# Recognizing a mixed nonpolar and charged surface on a peptidase

The site on this peptidase posed a problem of mixed chemistry. Nonpolar side chains lay between an acidic helix and loops bearing basic residues, so a partner had to cover hydrocarbon without stranding nearby charges away from water. The partner here was a 77-residue helical minibinder. All structures and binding changes were computed, not measured in a laboratory.

Target sequence: MKYGFFDEKELQSPKDPYKSPFPHVVRDELLNLLNRIRREWGKPVLVNSGYRSPEYNATIPGAVPNSYHTKGMAADIRPDDPRLIPEFQDLCLEINADGGVGLYDAFVHVDVRGRHAFWDYRSRK

Starting binder sequence: QNRKKIVAAFKKVLGKVLRKLRKSGRLGSQSVAYSALRAFRRFVKKHNVTRSVRRLLMRAIRKLISKYSRRNNPPPQ

Modelled complex:
Amino acid sequence: MKYGFFDEKELQSPKDPYKSPFPHVVRDELLNLLNRIRREWGKPVLVNSGYRSPEYNATIPGAVPNSYHTKGMAADIRPDDPRLIPEFQDLCLEINADGGVGLYDAFVHVDVRGRHAFWDYRSRK
Amino acid sequence: QNRKKIVAAFKKVLGKVLRKLRKSGRLGSQSVAYSALRAFRRFVKKHNVTRSVRRLLMRAIRKLISKYSRRNNPPPQ
């Protein structure tokens, strides 16, 4: 099932096809954010990680047990052209200034935690 | 061109933000990012900044917050 620009399959827990407990695989607030980012970006937005089951999340190095991914509130996303990562990072910072934004070398974490949170884990700055 | 003057003016605004945060003892990655993005929103509205210039301003913000986040551990994803 599609909801806006994103297919449920790309938002499901990777390598673990557990049915999400949320109506659209993720919470509506996150889906609205992702659709806004895609619309304003105007180019394909790829999902590295959306909903994570608690079991899958436990296998990820560096992930915390209560990650916003397990709440259907976070997604790790990237542009289809990796040369555009800096521009994509700028857009995510602008659109989601009041939520969580984490910068990584190959993707951006965005979430709808309801308050500002920022981190920069890029190896080159 | 007018583009360079707008970017320079915004960088001066960012300098004022940093000075204020330093005086208040709040100079850190969260405060820098939040205050810079708030200043950006006000500046863009006040000066009716074009999309291409907005991207240049955001690059300045990204470089600034990168400078103040080098020693922080990443928060949970």

In the starting model, binder helices 2 and 3 set A33, L37, M58 and I65 against a patch formed by target L93, A97 and F118. Binder arginines paired with target carboxylates, and a proline-rich tail ran past target W119. Each candidate was compared with its parent sequence, the best design up to that point.

## Candidate 1: L37→F

The binding outlook for L37→F was likely negative. In the parent, L37 of binder helix 2 rested on target L93 and A97, whereas the variant could not be placed reliably. Phenylalanine kept the nonpolar character, so its larger, flat ring may have been a poorer fit.

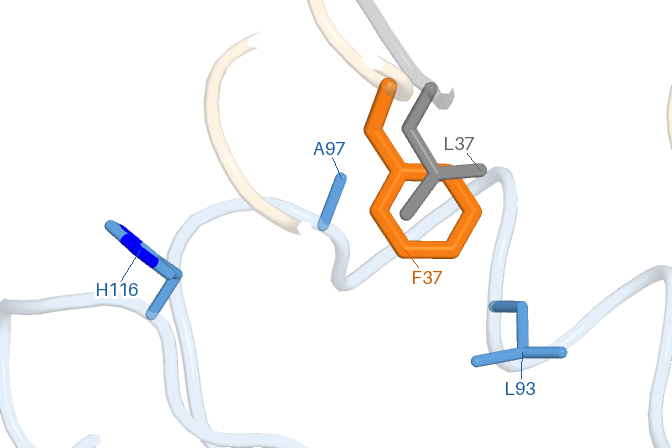
Binder L37→F with target L93, A97 and H116, showing the old side chain in gray, the new in orange and target residues in blue. These views use one predicted model apiece and draw its polar contacts as dashes; the discussion ignores those that don't recur across predictions.

## Candidate 2: S66→T

Introducing S66→T gave tighter predicted binding. On binder helix 3, serine had lain against target K125, while threonine formed a hydrogen bond to target R122. Its added methyl group may have helped orient the hydroxyl. Elsewhere, the backbone of binder N73 gained a hydrogen bond to target Y121, and binder Q30 lost its packing against target F118. The replacement was carried forward.

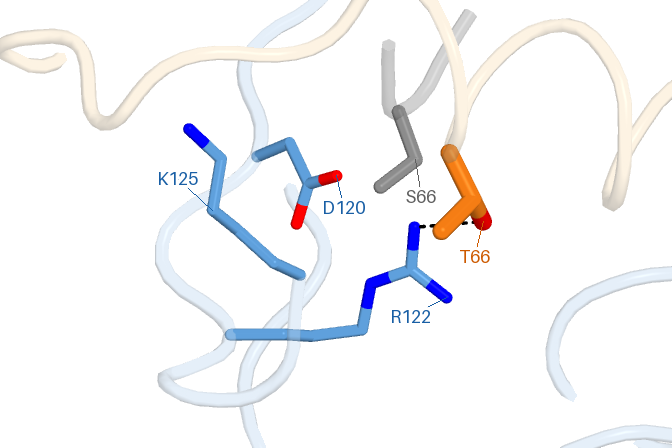
Binder S66→T with target D120, R122 and K125.

## Candidate 3: I65→V

According to the prediction, the I65→V variant bound less well than the parent sequence. Both side chains reached target F118 from helix 3, but valine, one carbon smaller, probably covered the ring less fully. The backbone hydrogen bond from binder N73 to target Y121 also disappeared.

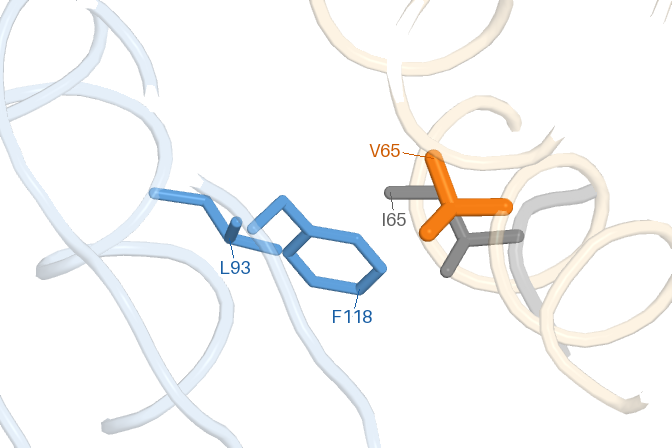
Binder I65→V with target L93 and F118.

## Candidate 4: L37→M

For L37→M, the predicted outlook was strongly negative. Leucine's seat on target L93 and A97 gave way to a complex with no dependable arrangement. Together with the phenylalanine result, this suggested that the site favored leucine's compact, branched shape and that hydrophobicity alone was insufficient.

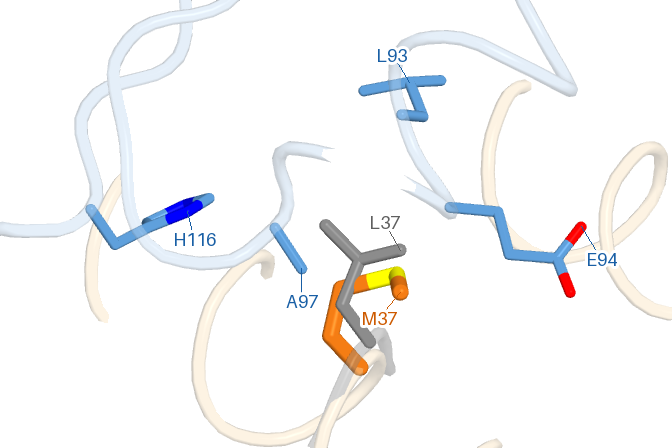
Binder L37→M with target L93, E94, A97 and H116.

## Candidate 5: P74→W

With P74→W introduced, modelled binding loosened. This tail proline had rested on target Y121. Tryptophan lay against target W119 instead and hydrogen-bonded to Y121 through its backbone, while binder P76 moved against Y121. Binder R62, S69 and N73 lost contacts with target P86, D120 and Y121, respectively, so the rearrangement apparently cost more than it returned.

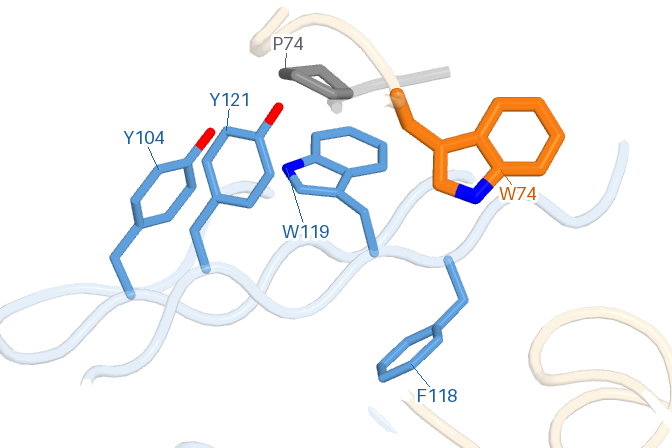
Binder P74→W with target Y104, F118, W119 and Y121.

## Candidate 6: M58→D

The M58→D variant was predicted to bind far worse than its parent. Methionine had stretched from helix 3 across target D90, L93 and E94, and the variant had no well-defined bound position. Aspartate presumably both removed nonpolar cover from L93 and brought a negative charge between acidic neighbors.

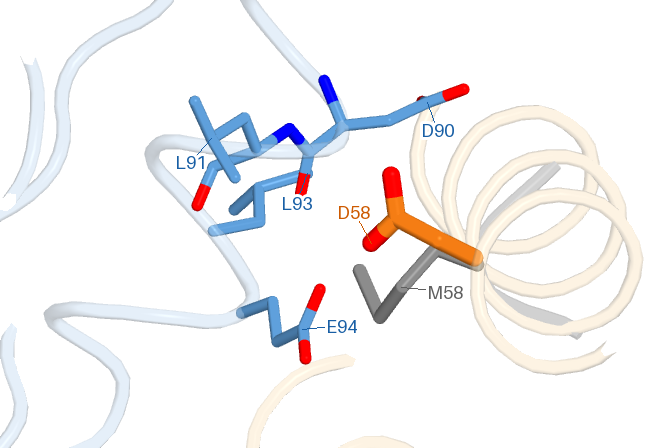
Binder M58→D, laid onto the parent's pose, with target D90, L91, L93 and E94.

## Candidate 7: R54→Y/R59→A

The computed outlook for R54→Y/R59→A was strongly negative. Binder R54 had formed a salt bridge with target E94, whereas binder R59 only grazed target D90. No trustworthy complex emerged for the variant. Removing positive charge opposite an acidic helix was a plausible cause, but the effects of the two replacements could not be separated.

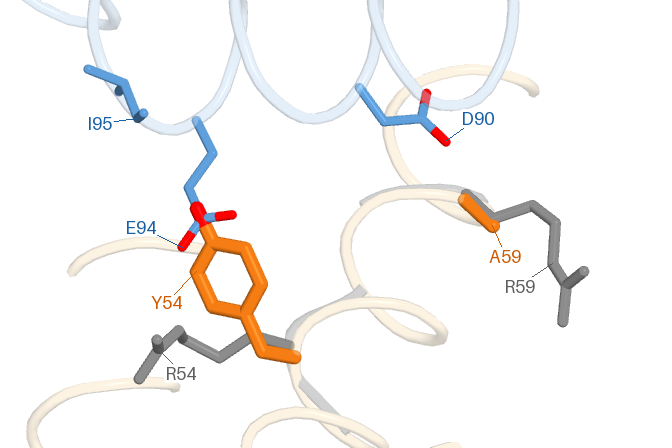
Binder R54→Y/R59→A, laid onto the parent's pose, with target D90, E94 and I95.

## Candidate 8: I65→K

Introducing I65→K led to much looser predicted binding. Isoleucine had lain against target F118, and with lysine the binder's placement became uncertain. Burying an ammonium group carries a high desolvation cost. Read alongside valine, the result suggested a need for both nonpolar character and adequate bulk.

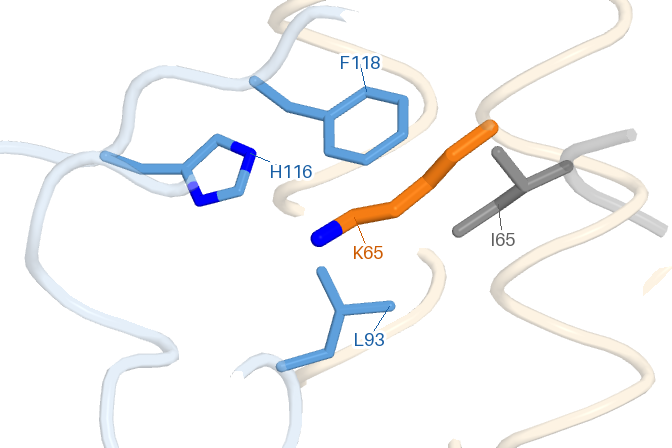
Binder I65→K with target L93, H116 and F118.

## Candidate 9: R41→K

According to the prediction, the R41→K variant bound better than the parent sequence. Lysine preserved the salt bridge from helix 2 to target D98, while binder N73 lost its backbone hydrogen bond to target Y121. These contacts did not explain the gain. K41 joined T66 in the parent sequence.

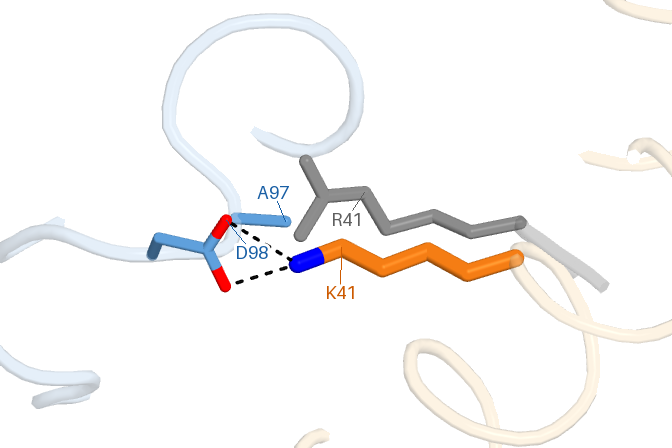
Binder R41→K with target A97 and D98.

## Candidate 10: F40→T/Q77→L

For F40→T/Q77→L, the modelled outlook was strongly negative. On helix 2, F40 had leaned on target E94, but threonine found no lasting contact. At the binder's terminus, Q77 had lain against target Y104 and F107, whereas leucine met target V64, N66 and Y68, with a main-chain hydrogen bond to Y68.

Binder Q30 and N73 gained hydrogen bonds, binder P76 reached target A117, and binder P74 left target Y121. The new contacts evidently did not compensate, although neither replacement could be blamed alone.

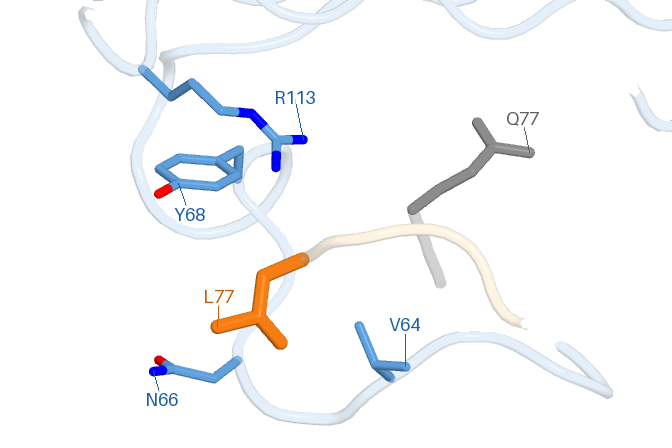
Binder Q77→L, with the parent laid onto the new pose, beside target V64, N66, Y68 and R113.

## Candidate 11: Y34→A/L56→A

When Y34→A/L56→A was introduced, predicted binding became much looser. Y34 of helix 2 had touched target H116, while L56 of helix 3 had no persistent partner on the target. The variant settled into no reliable binding mode. Lost contact with H116 or weakened packing within the binder could each have contributed.

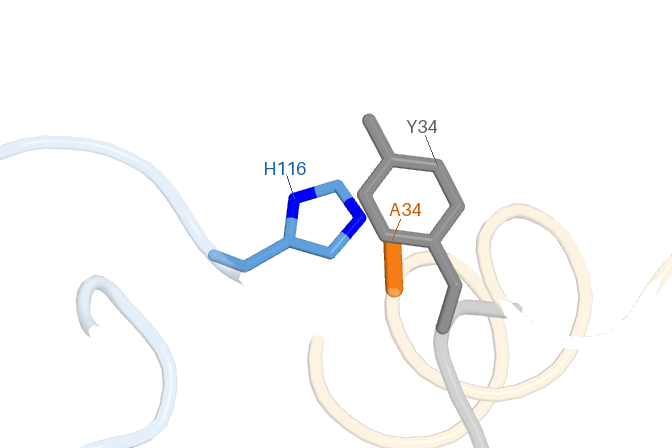
Binder Y34→A with target H116.

## Candidate 12: Q77→K

The Q77→K variant was predicted to bind about as well as its parent. Glutamine had contacted target Y104 and F107, while lysine kept Y104 and made a backbone hydrogen bond to target S67. The chain end seemed able to trade contacts at little cost. The parent retained Q77.

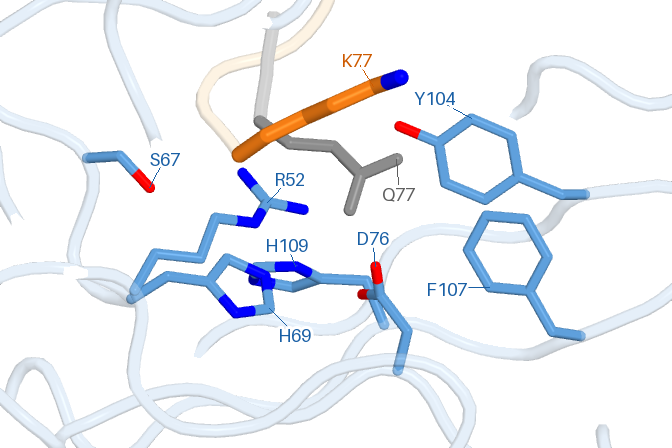
Binder Q77→K with target residues including S67, Y104 and F107.

## Candidate 13: S29→D

The predicted outlook for S29→D was strongly negative. Both residues merely brushed target F118 from helix 2. Binder Q30 gained packing and a hydrogen bond with F118, and binder P74 lost contact with target Y121, changes that did not readily explain so large a decline. Repulsion from nearby target D120 was one possibility.

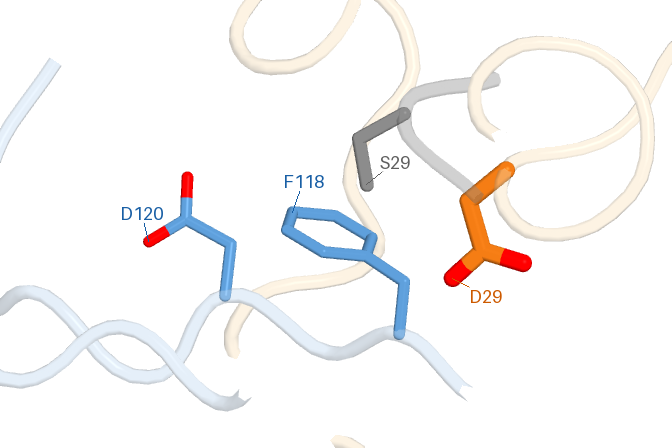
Binder S29→D with target F118 and D120.

## Candidate 14: A33→R

Introducing A33→R greatly loosened modelled binding. Alanine's methyl group had sat directly against target F118, and the arginine variant had no convincing placement. A long, charged side chain probably could not fit where helix 2 approached the target so closely.

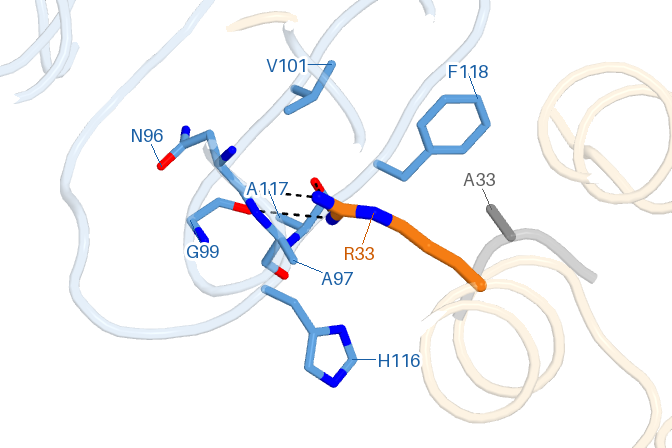
Binder A33→R with target residues including A97, H116 and F118.

## Candidate 15: K41→I

According to the prediction, the K41→I variant bound far worse than the parent sequence. The salt bridge to target D98 gave way to nonpolar contact with target A97, and new hydrogen bonds from binder Q30 and N73 did not make up the difference. Since arginine and lysine had both paired with D98, positive charge appeared to be the important property here.

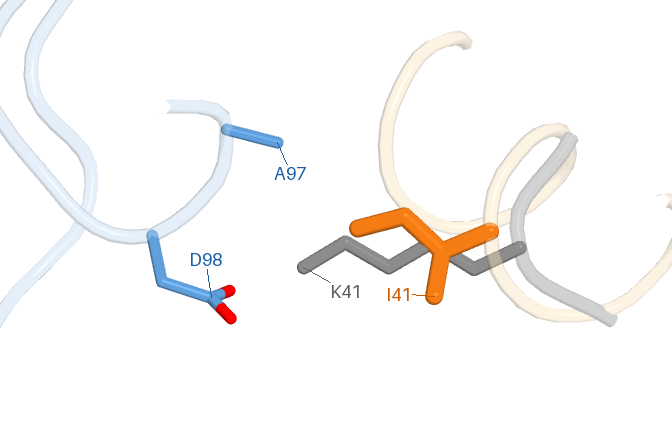
Binder K41→I with target A97 and D98.

## Candidate 16: Y34→L

The binding outlook for Y34→L was likely negative. Leucine exchanged an aromatic ring for a branched aliphatic group but still met target H116, as tyrosine had. The contacts therefore offered no clear reason for the decline.

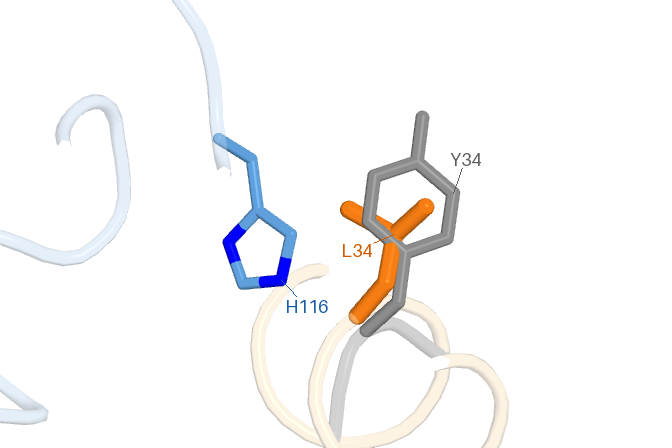
Binder Y34→L with target H116.

## Candidate 17: F40→H

With F40→H introduced, predicted binding tightened. Histidine lay against target E94 just as phenylalanine had, although binder P74 lost its contact with target Y121. A polar imidazole plausibly suited the neighboring carboxylate better while preserving a flat packing surface. H40 was carried forward with K41 and T66.

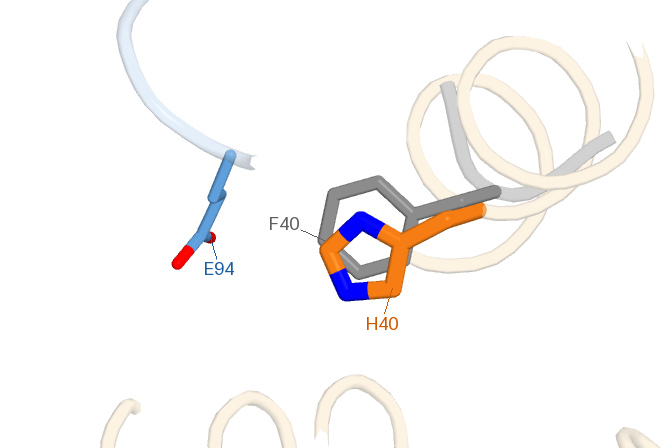
Binder F40→H with target E94.

## Candidate 18: T66→D/P76→D

The T66→D/P76→D variant was predicted to bind better than its parent. At binder position 66, the hydrogen bond to target R122 became a salt bridge. In the tail, P76 had only skimmed target V64, R113 and W119, whereas aspartate rested on target Y68 and paired with R113.

Binder N72 also gained a main-chain hydrogen bond with target D120, binder P74 met target W119, and binder P75 left target Y121. Each new carboxylate had found a basic partner, but their separate contributions remained unknown. Both were kept.

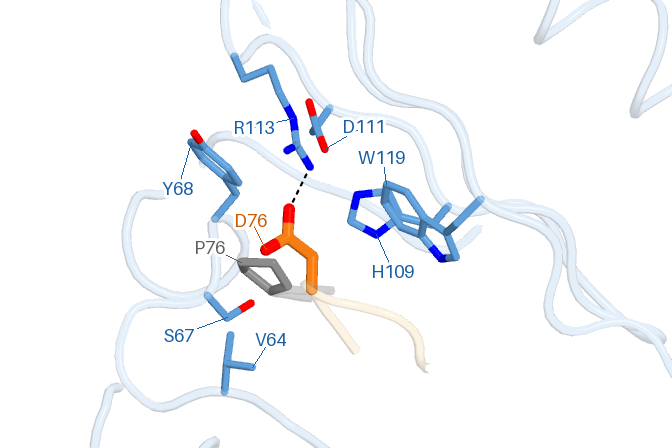
Binder P76→D with target residues including V64, Y68, R113 and W119.

## Candidate 19: Y34→A

For Y34→A, the binding outlook was likely neutral. Alanine still touched target H116, and the salt bridge between binder D76 and target R113 disappeared without an evident net penalty. The tyrosine ring thus seemed dispensable here, which argued against a simple size explanation for the leucine result. It also cast suspicion on L56→A in candidate 11, although the parent had changed in between. Y34 was retained.

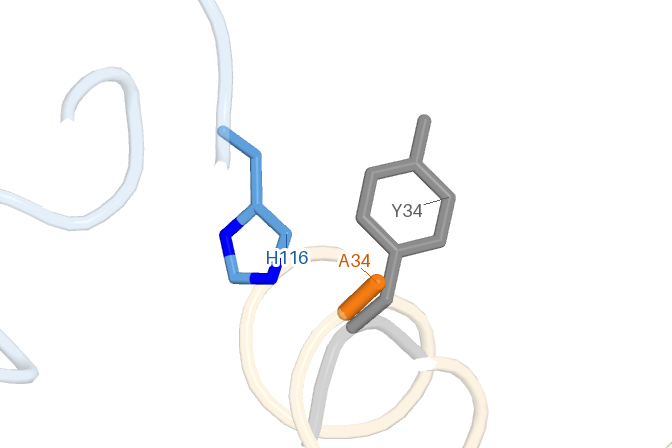
Binder Y34→A with target H116.

## The resulting design

The best design was candidate 18, which carried F40→H/R41→K/S66→D/P76→D relative to the start. It was predicted to bind far better than the starting binder, through a well-defined interface.

Final binder sequence: QNRKKIVAAFKKVLGKVLRKLRKSGRLGSQSVAYSALRAHKRFVKKHNVTRSVRRLLMRAIRKLIDKYSRRNNPPDQ

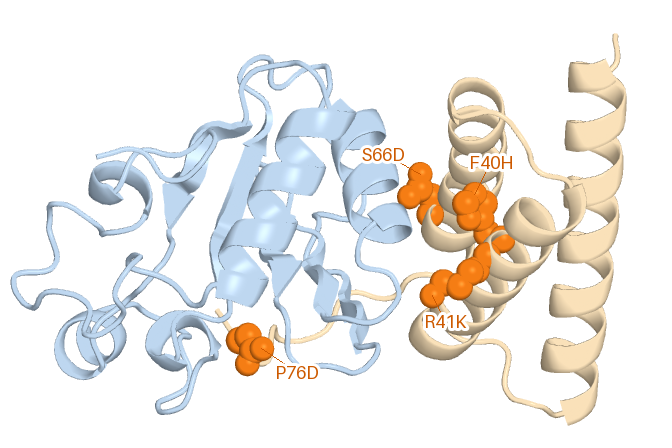
The whole final complex, with the target in pale blue, the binder in pale orange and side chains that differ from the start as orange spheres.

## What the target asked of a binder

At the center, the predictions favored closely fitted nonpolar side chains: a small A33 and a full-sized I65 against target F118, L37 against target L93 and A97, and M58 across target D90, L93 and E94. Charged replacements at binder positions 33, 58 and 65 were strongly disfavored, and even the nonpolar alternatives tried at 37 and 65 weakened predicted binding.

Around that center, the predictions favored complementary polarity. Lysine at binder position 41 suited target D98, and histidine at 40 suited target E94. Binder R51, R54 and R62 paired with target E40, E94 and D90 in the final model, though none was tested alone. Toward the basic loops the preference reversed, with aspartates at binder positions 66 and 76, tested together, facing target R122 and R113.

Other changes to avoid were isoleucine at binder position 41, aspartate at 29, tryptophan at 74, leucine at 34 and the joint removal of R54 and R59. Alanine at 34 and lysine at 77 were tolerated when each was introduced alone. Overall, the predictions favored preserving the nonpolar center and matching the residues around it to the local charge of the target.